A serine at the start of a helix, flanked by an aspartate and a leucine, is the landmark of this binding site. The target is a carrier domain-containing protein from Nostocales, possibly just one domain of it, and in carrier domains such a serine typically bears the phosphopantetheine arm.

Target sequence: MSKIAFFTTYIQDEISKAIGINASELDVEMSLNYLGLDSLIAVKLRNKFRKDLELDIPAVKFLEDTNVANLAILVNDLSENADSKIKNDDEWLEGEL

Starting minibinder, 93 residues: SPPKVNYELMEDIEELLRFFKKLADYTKEEAKEVLEKGSKKGKKLGEEVYPEIKETFETAKDVVETEKDKEDAKIQIKLLVKHLERRLKELLN

Predicted complex (target, then binder):
């Protein structure tokens, strides 16, 4: 399963739970503005993402004109930046042995 | 225009809002104390009148307990203040 597919499913589930609908009712390309997320739900989602994914998505990102698919791309990009922060350069290994 | 006003409910919500606004100015330990003082009114209003108020306090408690960066916590608390202000406005109108 790709990271984007994982994040898409995760975000779809969490938003559906937060607003009280079935995940099957939330089209991943549907604008979240249509659903009327409020600041309380946005803060709750941010806290959940930080706890579950160790990623700090600003709460305002859930309040912008966006959808689950775009959020999954954002979350994936943030996940890749967090991974790259500790990347080691193995080119040290040239010729030392 | 003079709306029909439940001024007892309005006073309770405005006092609750004052507790929340103080959270943005305090350290993490002071913010816990402020939340404790406001939780009595938040619990009553959340159980009797407005369930989101209880949920807002629980969410603010989670922010205070889990945030390590005061500026990030301040941002989240401001969003929760905005939520309460909107709900207060709806109750007055």
């Amino acid at each position: 399963m790709s990271k984007i597919a994982f994040f898409t499913t995760y975000i779809q589930d969490e938003i559906s739970k937060a607003i009280g609908i079935n995940a099957s009712e939330l089209d991943v390309e549907m604008s979240l503005n249509y659903l009327g997320l409020d600041s309380l739900i946005a803060v709750k989602l941010r806290n959940k993402f930080r706890k579950d994914l160790e990623l700090d998505i600003p709460a305002v990102k859930f309040l912008e004109d966006t959808n689950v698919a775009n959020l999954a791309i954002l979350v994936n990009d943030l996940s890749e930046n967090a991974d790259s922060k500790i990347k080691n350069d193995d080119e040290w290994l040239e010729g030392e042995l | 225009s003079p709306p029909k006003v439940n001024y007892e409910l309005m006073e309770d919500i405005e006092e609750l809002l004052r507790f929340f606004k103080k959270l943005a100015d305090y350290t993490k330990e002071e913010a816990k104390e402020v939340l404790e003082k406001g939780s009595k009114k938040g619990k009553k209003l959340g159980e009797e009148v407005y369930p989101e108020i209880k949920e807002t306090f629980e969410t603010a408690k989670d922010v205070v307990e889990t945030e390590k960066d005061k500026e990030d916590a301040k941002i989240q608390i401001k969003l929760l203040v905005k939520h309460l202000e909107r709900r207060l406005k709806e109750l007055l109108n």

Every complex described here is a computed model, and every binding outcome is a prediction drawn from those models rather than a measurement.

The landmark serine is target S39. Near it on the target lie the acidic D38 and the hydrophobic L40 and V43, followed by the basic K44, R46 and R50. The binder faces this surface with helices 2 and 3 and the loop between them. Each variant is made from, and compared with, the working design, meaning the best one so far.

## Variant 1: Q76A

Q76, on binder helix 3, rests against target R46. In terms of binding, is Q76A an improvement or a regression over the starting design?

Prediction: An improvement, and Q76A is carried forward. A76 touches target V43 as well as R46, and the binder shifts. Binder T59 gains a backbone hydrogen bond with target N47, while binder D62 and D72 form salt bridges with target K51 and R50, respectively. Binder T66 loses its backbone hydrogen bond to target R50, and binder E67 its bridges to target R46 and R50. The smaller side chain probably lets the helix settle closer.

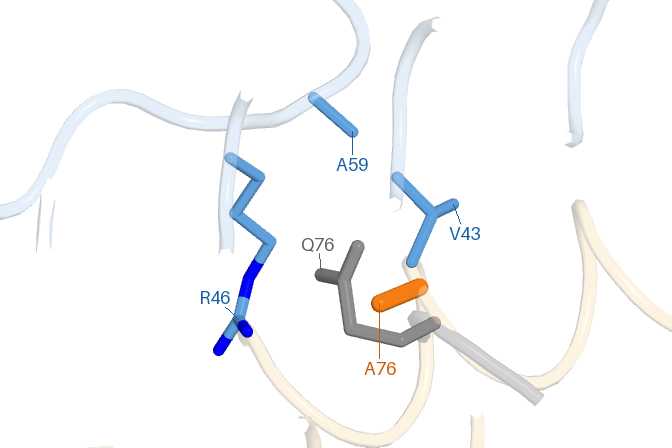
Q76A beside target V43, R46 and A59, with the old side chain gray, the new one orange and target residues blue. In every panel, a dashed line is a polar contact in that particular model; the discussion ignores those that don't recur across predictions.

## Variant 2: K68R

K68 sits in the binder loop between helices 2 and 3, without lasting contact with the target. Is K68R worth making?

Prediction: Not for binding; no change is expected, and the working design keeps K68. R68 forms a salt bridge with target D56 but also approaches the positive target R50, so attraction and repulsion may cancel.

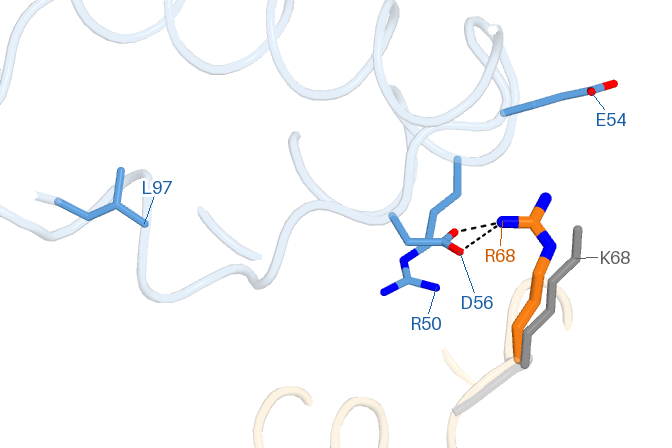
K68R with target R50, E54, D56 and L97.

## Variant 3: D72W

D72, on binder helix 3, forms salt bridges with target R46 and R50. How does D72W alter the way the binder recognises the target?

Prediction: Recognition worsens sharply, and D72 stays. The model finds no reliable placement for the binder. Tryptophan removes the charge that pairs with the arginines and adds a bulky ring, and either could be responsible.

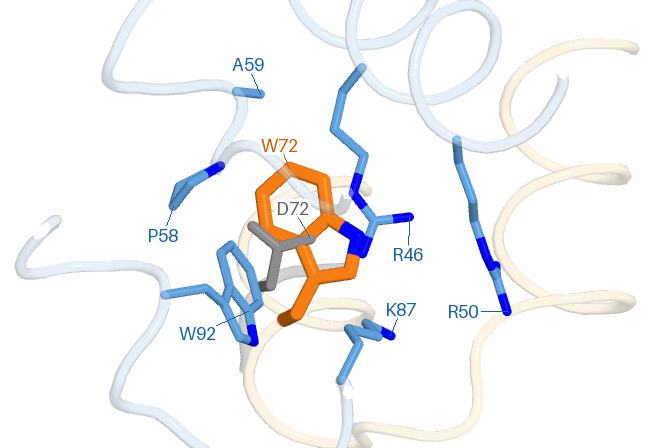
D72W with target R46, R50, P58, A59, K87 and W92.

## Variant 4: D72L

D72L replaces the same binder aspartate, the partner of target R46 and R50, with a similarly shaped hydrocarbon. Does this variant hold onto the target as well as before?

Prediction: No, it holds on far less well and is set aside. No dependable bound arrangement emerges. Since leucine and tryptophan both fare badly, lost charge is a likelier common cause than bulk.

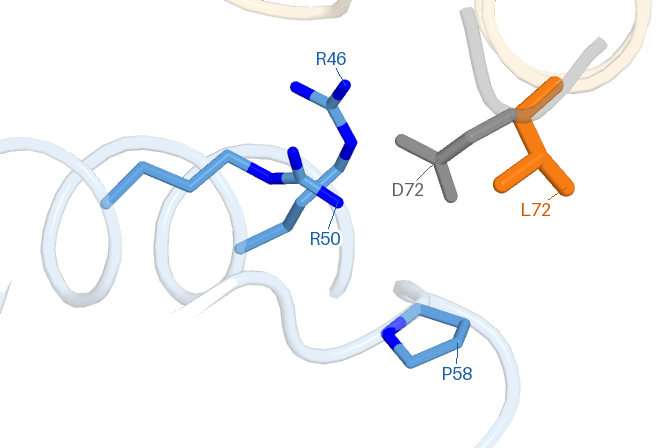
D72L laid onto the working design's pose, near target R46, R50 and P58.

## Variant 5: T59D

T59, on binder helix 2, nestles among target L40, V43 and K44 and makes a backbone hydrogen bond with target N47. Which binds more strongly, T59D or the working design?

Prediction: The working design, by a wide margin, so T59 remains. The variant's position on the target is uncertain. Although target K44 is nearby, this spot is largely hydrophobic, and burying a carboxylate there is probably costly.

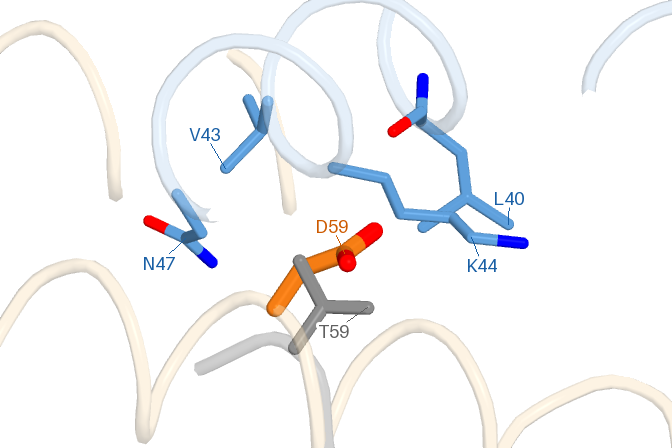
T59D overlaid on the working design's pose, with target L40, V43, K44 and N47.

## Variant 6: V63D

V63, on binder helix 2, only grazes target V43, R46 and N47. Is binding impaired by V63D?

Prediction: Yes, severely, and the mutation is dropped. The model yields no trustworthy complex. Even a lightly touching side chain can be screened from water, and aspartate here may lose its hydration without pairing well with target R46.

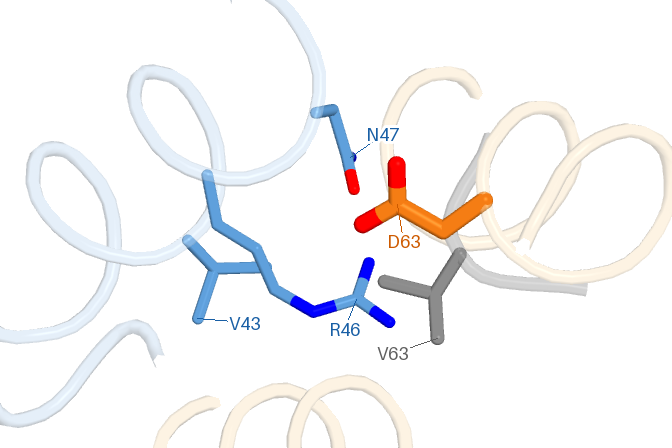
V63D placed on the working design's pose, beside target V43, R46 and N47.

## Variant 7: H83M

H83, on binder helix 3, lies against target L40. For binding, is H83M a step forward or a step back?

Prediction: A large step back, so H83 is kept. The binder has no well-defined placement, leaving no contacts to explain the loss. A flexible methionine may be a poor substitute for a flat, partly polar ring.

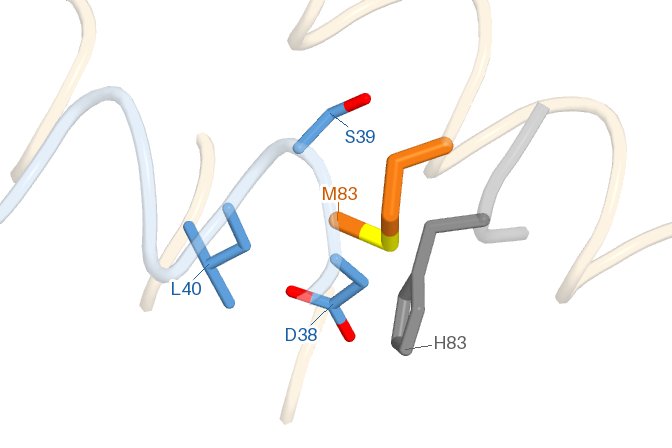
H83M with target D38, S39 and L40.

## Variant 8: A76L

The methyl group of A76, on binder helix 3, meets target V43 and R46. Is enlarging it with A76L worthwhile?

Prediction: Probably not; binding is expected to fall steeply, and A76 stays. No convincing complex forms in the model. Leucine suits a neighbouring valine chemically, so the likely problem is lack of room.

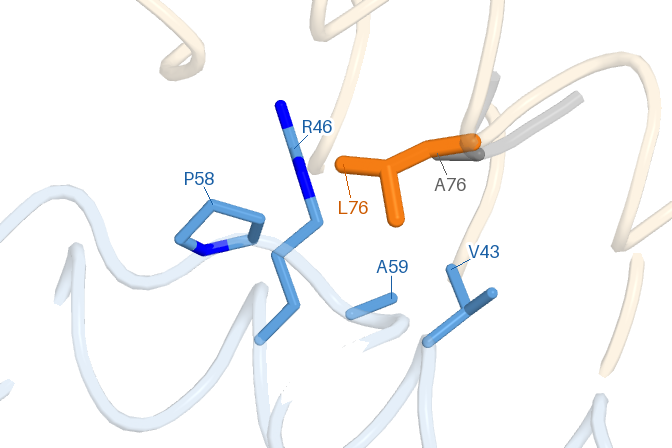
A76L laid onto the working design's pose, with target V43, R46, P58 and A59.

## Variant 9: N6D, T56I and L88I

T56, on binder helix 2, brushes target L40. Binder N6, in a loop, and L88, on helix 3, make no regular target contact. How do N6D, T56I and L88I together alter recognition?

Prediction: Recognition improves, and all three join the working design. I56 now packs against target L40, while binder D6 and I88 remain out of contact. Binder D62 gains packing against target K51, and binder T66 hydrogen-bonds to target R46 and leans on R50. Better hydrophobic cover of target L40 is a plausible cause, but no variant separates the three mutations.

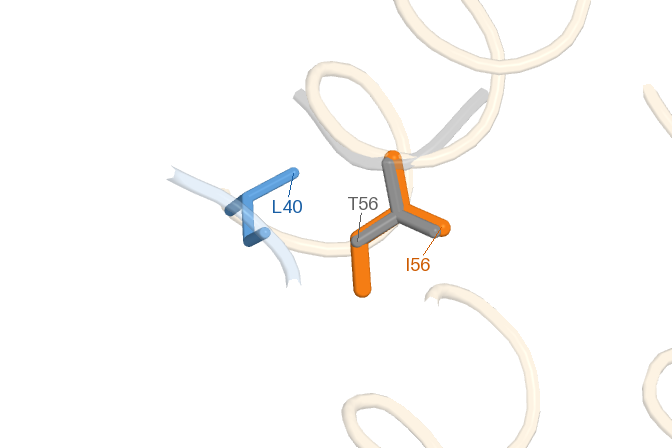
T56I next to target L40.

## Variant 10: A76L with I56 present

In the updated working design, binder A76 still touches target V43 and R46. Does an A76L variant of this design hold onto the target as well as before?

Prediction: No, its hold is much weaker, and alanine is retained. Again the binder cannot be placed with confidence, suggesting that the recent mutations open no extra space here.

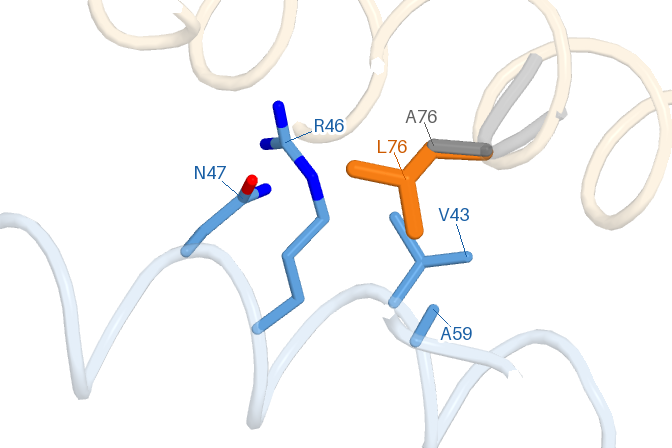
A76L overlaid on the working design's pose, near target V43, R46, N47 and A59.

## Variant 11: A76M

A76M puts a long, unbranched side chain where the binder's alanine meets target V43 and R46. Ranked against the working design, which binds more strongly?

Prediction: The working design, by far, and it stands. M76 touches target V43, R46 and A59, but binder D62 loses its contacts with target N47 and K51. Binder E67 pairs with target R46 while nearing the like-charged target D56. Methionine seems to fit only by disturbing the surrounding interface.

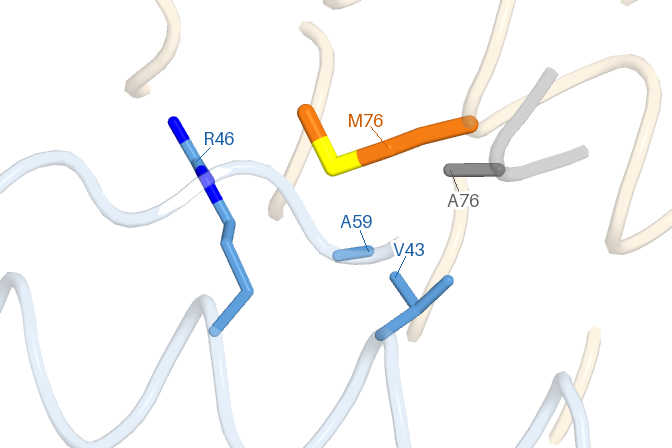
A76M with target V43, R46 and A59.

## Variant 12: K68E

In the current working design, the binder's loop residue K68 forms a salt bridge with target D56. Is binding impaired by K68E?

Prediction: Yes, it is impaired, and K68 stays. E68 puts a negative charge near target D56, probably turning attraction into repulsion. Packing is also lost between binder D62 and target K51, and between binder L79 and target A59.

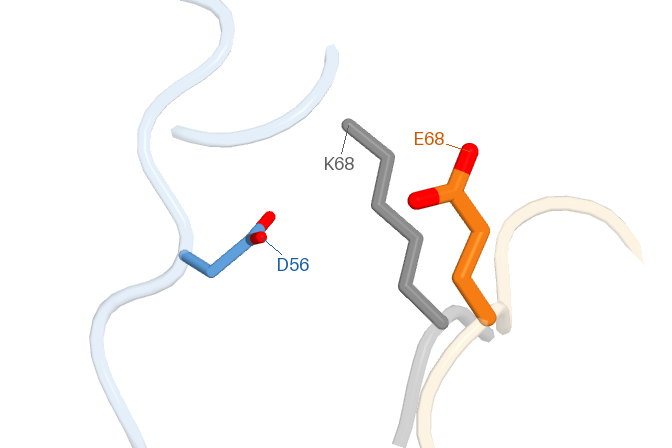
K68E beside target D56.

## Variant 13: K68R, D72P and L79M

Binder K68 pairs with target D56, and binder D72 with target R46 and R50. L79, on binder helix 3, covers target S39, V43, A59 and L63. Is combining K68R, D72P and L79M an improvement or a regression?

Prediction: A large regression, and none is adopted. R68 lies against the like-charged target R50, and P72 has no lasting target contact. M79 trades target L63 for V60, while binder D62 and A76 lose packing against target K51 and R46, respectively. Losing the aspartate's bridges would fit the earlier D72 results, and proline may alter the backbone, but the blame cannot be assigned to one mutation.

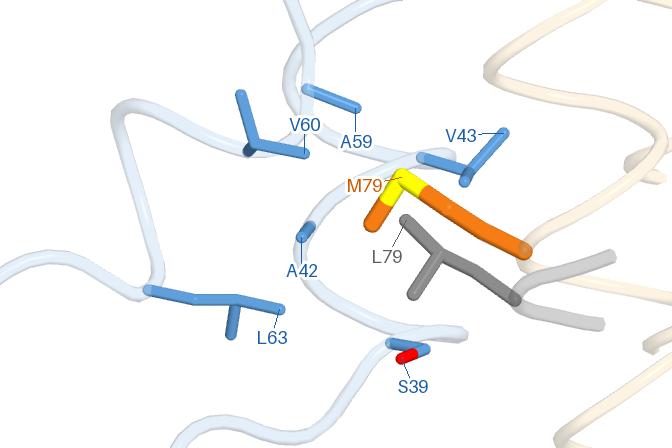
L79M among target S39, A42, V43, A59, V60 and L63.

## Variant 14: L9K

L9 lies in a loop near the binder's N-terminus and has no consistent contact with the target. Is L9K worth making?

Prediction: Probably, yes. A gain in binding is expected, and L9K enters the working design. K9 does not engage the target either. Binder E55 loses its packing against target L40, and binder D62 its packing and salt bridge with target K51, so the contacts do not explain the gain.

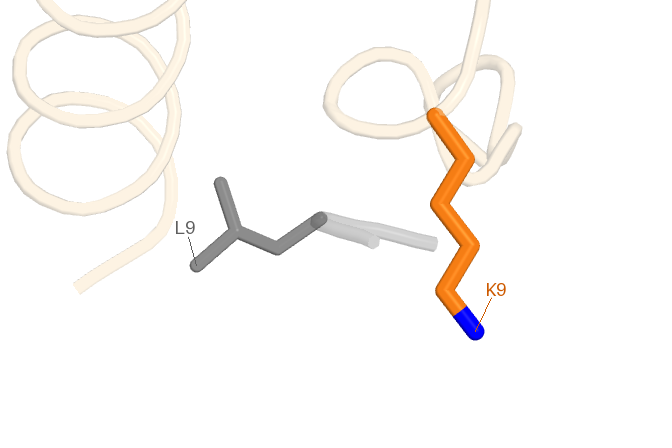
L9K with the old binder laid onto the new pose and no target residue close enough to draw.

## Variant 15: K40P

K40, on binder helix 2, does not steadily touch the target. How does K40P alter recognition?

Prediction: Recognition is essentially unchanged, and the working design keeps K40. P40 also stays out of contact. Proline often disrupts helices, but this position away from the interface appears to tolerate it.

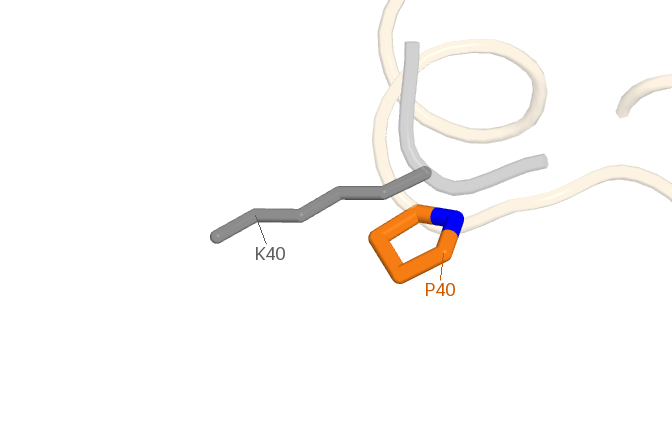
K40P, with no target residue near enough to show.

## Variant 16: E55V, I75Y and L79F

E55, on binder helix 2, lies against target K44 and forms a salt bridge with it. On helix 3, binder I75 skims target V60, and binder L79 contacts target S39, V43, A59 and L63. With E55V, I75Y and L79F, does the binder hold on as well as before?

Prediction: No, it holds on far less well, and all three are discarded. The modelled complex is too uncertain to read. The lost charge pair, crowding by the aromatic rings, or both could be responsible.

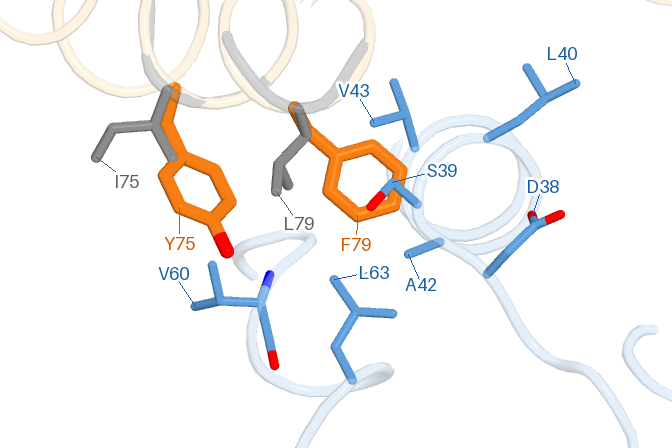
L79F and I75Y laid onto the working design's pose, with target D38, S39, L40, A42, V43, V60 and L63.

## Variant 17: H83E

The ring of binder H83 still rests on target L40. Which binds more strongly, H83E or the working design?

Prediction: The working design, which keeps its histidine. E83 sits near the like-charged target D38, and binder R86 loses its salt bridge to that aspartate. Binder E55 takes over from binder E52 in touching target L40, and binder L79 parts from target A59. Repulsion probably contributes, though H83M suggests that losing the ring matters too.

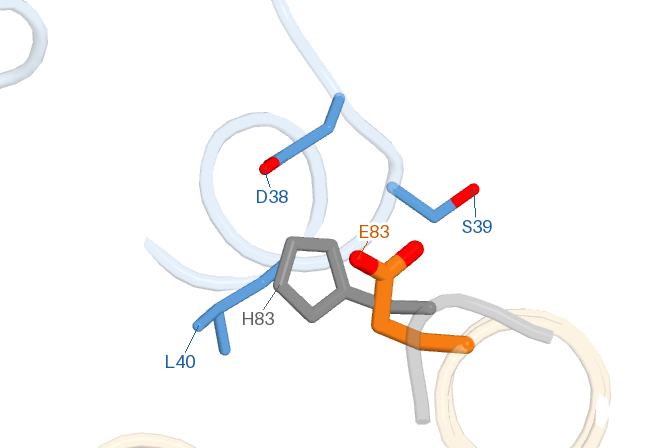
H83E with target D38, S39 and L40.

## Variant 18: V63L

Binder V63 makes only glancing contact with target V43, R46 and N47. Is binding impaired by the larger hydrophobic side chain of V63L?

Prediction: Yes, so V63 stays. Binder L63 touches the same residues just as lightly, while binder A76 loses contact with target R46. The extra bulk may nudge the helices away from the target without adding useful packing.

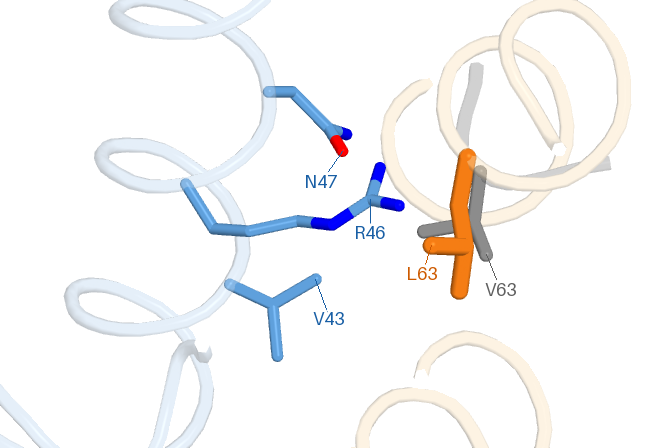
V63L beside target V43, R46 and N47.

## Variant 19: A76L with K9 present

With L9K in place, binder A76 continues to meet target V43 and R46. Is A76L an improvement or a regression in this setting?

Prediction: A large regression, and A76 remains. As in the other backgrounds, no reliable bound position is found, consistent with a space too tight for leucine.

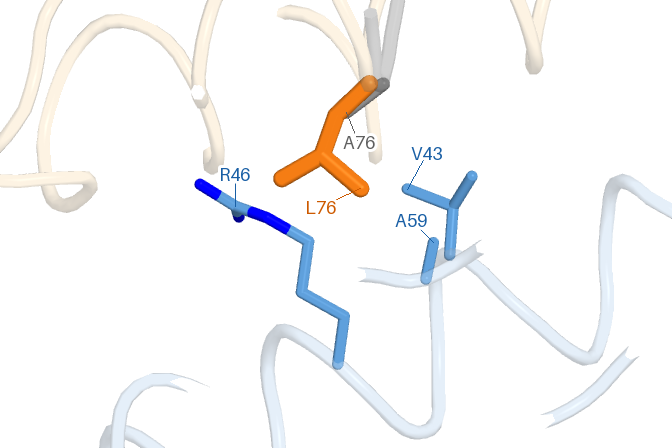
A76L placed on the working design's pose, with target V43, R46 and A59.

## What does this target want from a binder?

The best design overall is variant 14, which carries N6D, L9K, T56I, Q76A and L88I. It is predicted to bind far better than the starting design, and its interface is modelled with confidence.

Final sequence: SPPKVDYEKMEDIEELLRFFKKLADYTKEEAKEVLEKGSKKGKKLGEEVYPEIKEIFETAKDVVETEKDKEDAKIAIKLLVKHLERRIKELLN

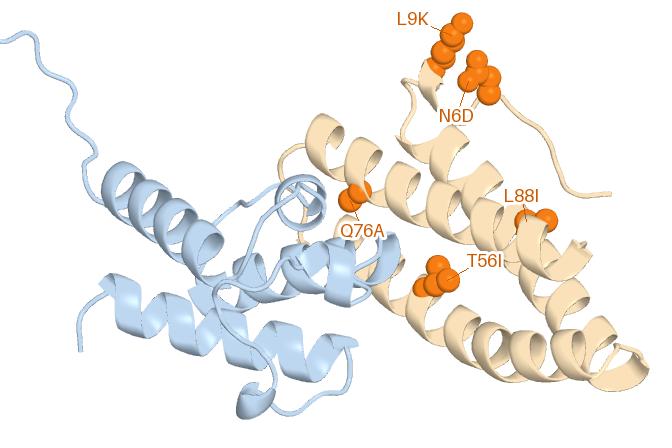
The whole final complex, with the target pale blue, the binder pale orange and side chains that differ from the start as orange spheres.

The predictions favor a close hydrophobic fit around target L40 and V43. Binder T59 and L80 touch both, binder E52, I56 and H83 add cover for target L40, and binder L79 spans target S39, V43, A59 and L63. Isoleucine at binder position 56 suits this patch, although it is tested only alongside other mutations. Size matters: binder position 76 does best with alanine, and position 63 with valine. At binder position 83, histidine outperforms both methionine and glutamate.

Around that core, the predictions favor complementary charges. The clearest case is binder D72, facing target R46 and R50. Binder E55, E67 and R86 pair with target K44, R46 and D38, respectively, while binder T59 and D62 engage the polar target N47.

The changes to avoid, by these predictions, are added bulk at binder positions 76 and 63, aspartate at 59 or 63, loss of the acid at 72, and glutamate at 68 or 83, where it faces a target aspartate.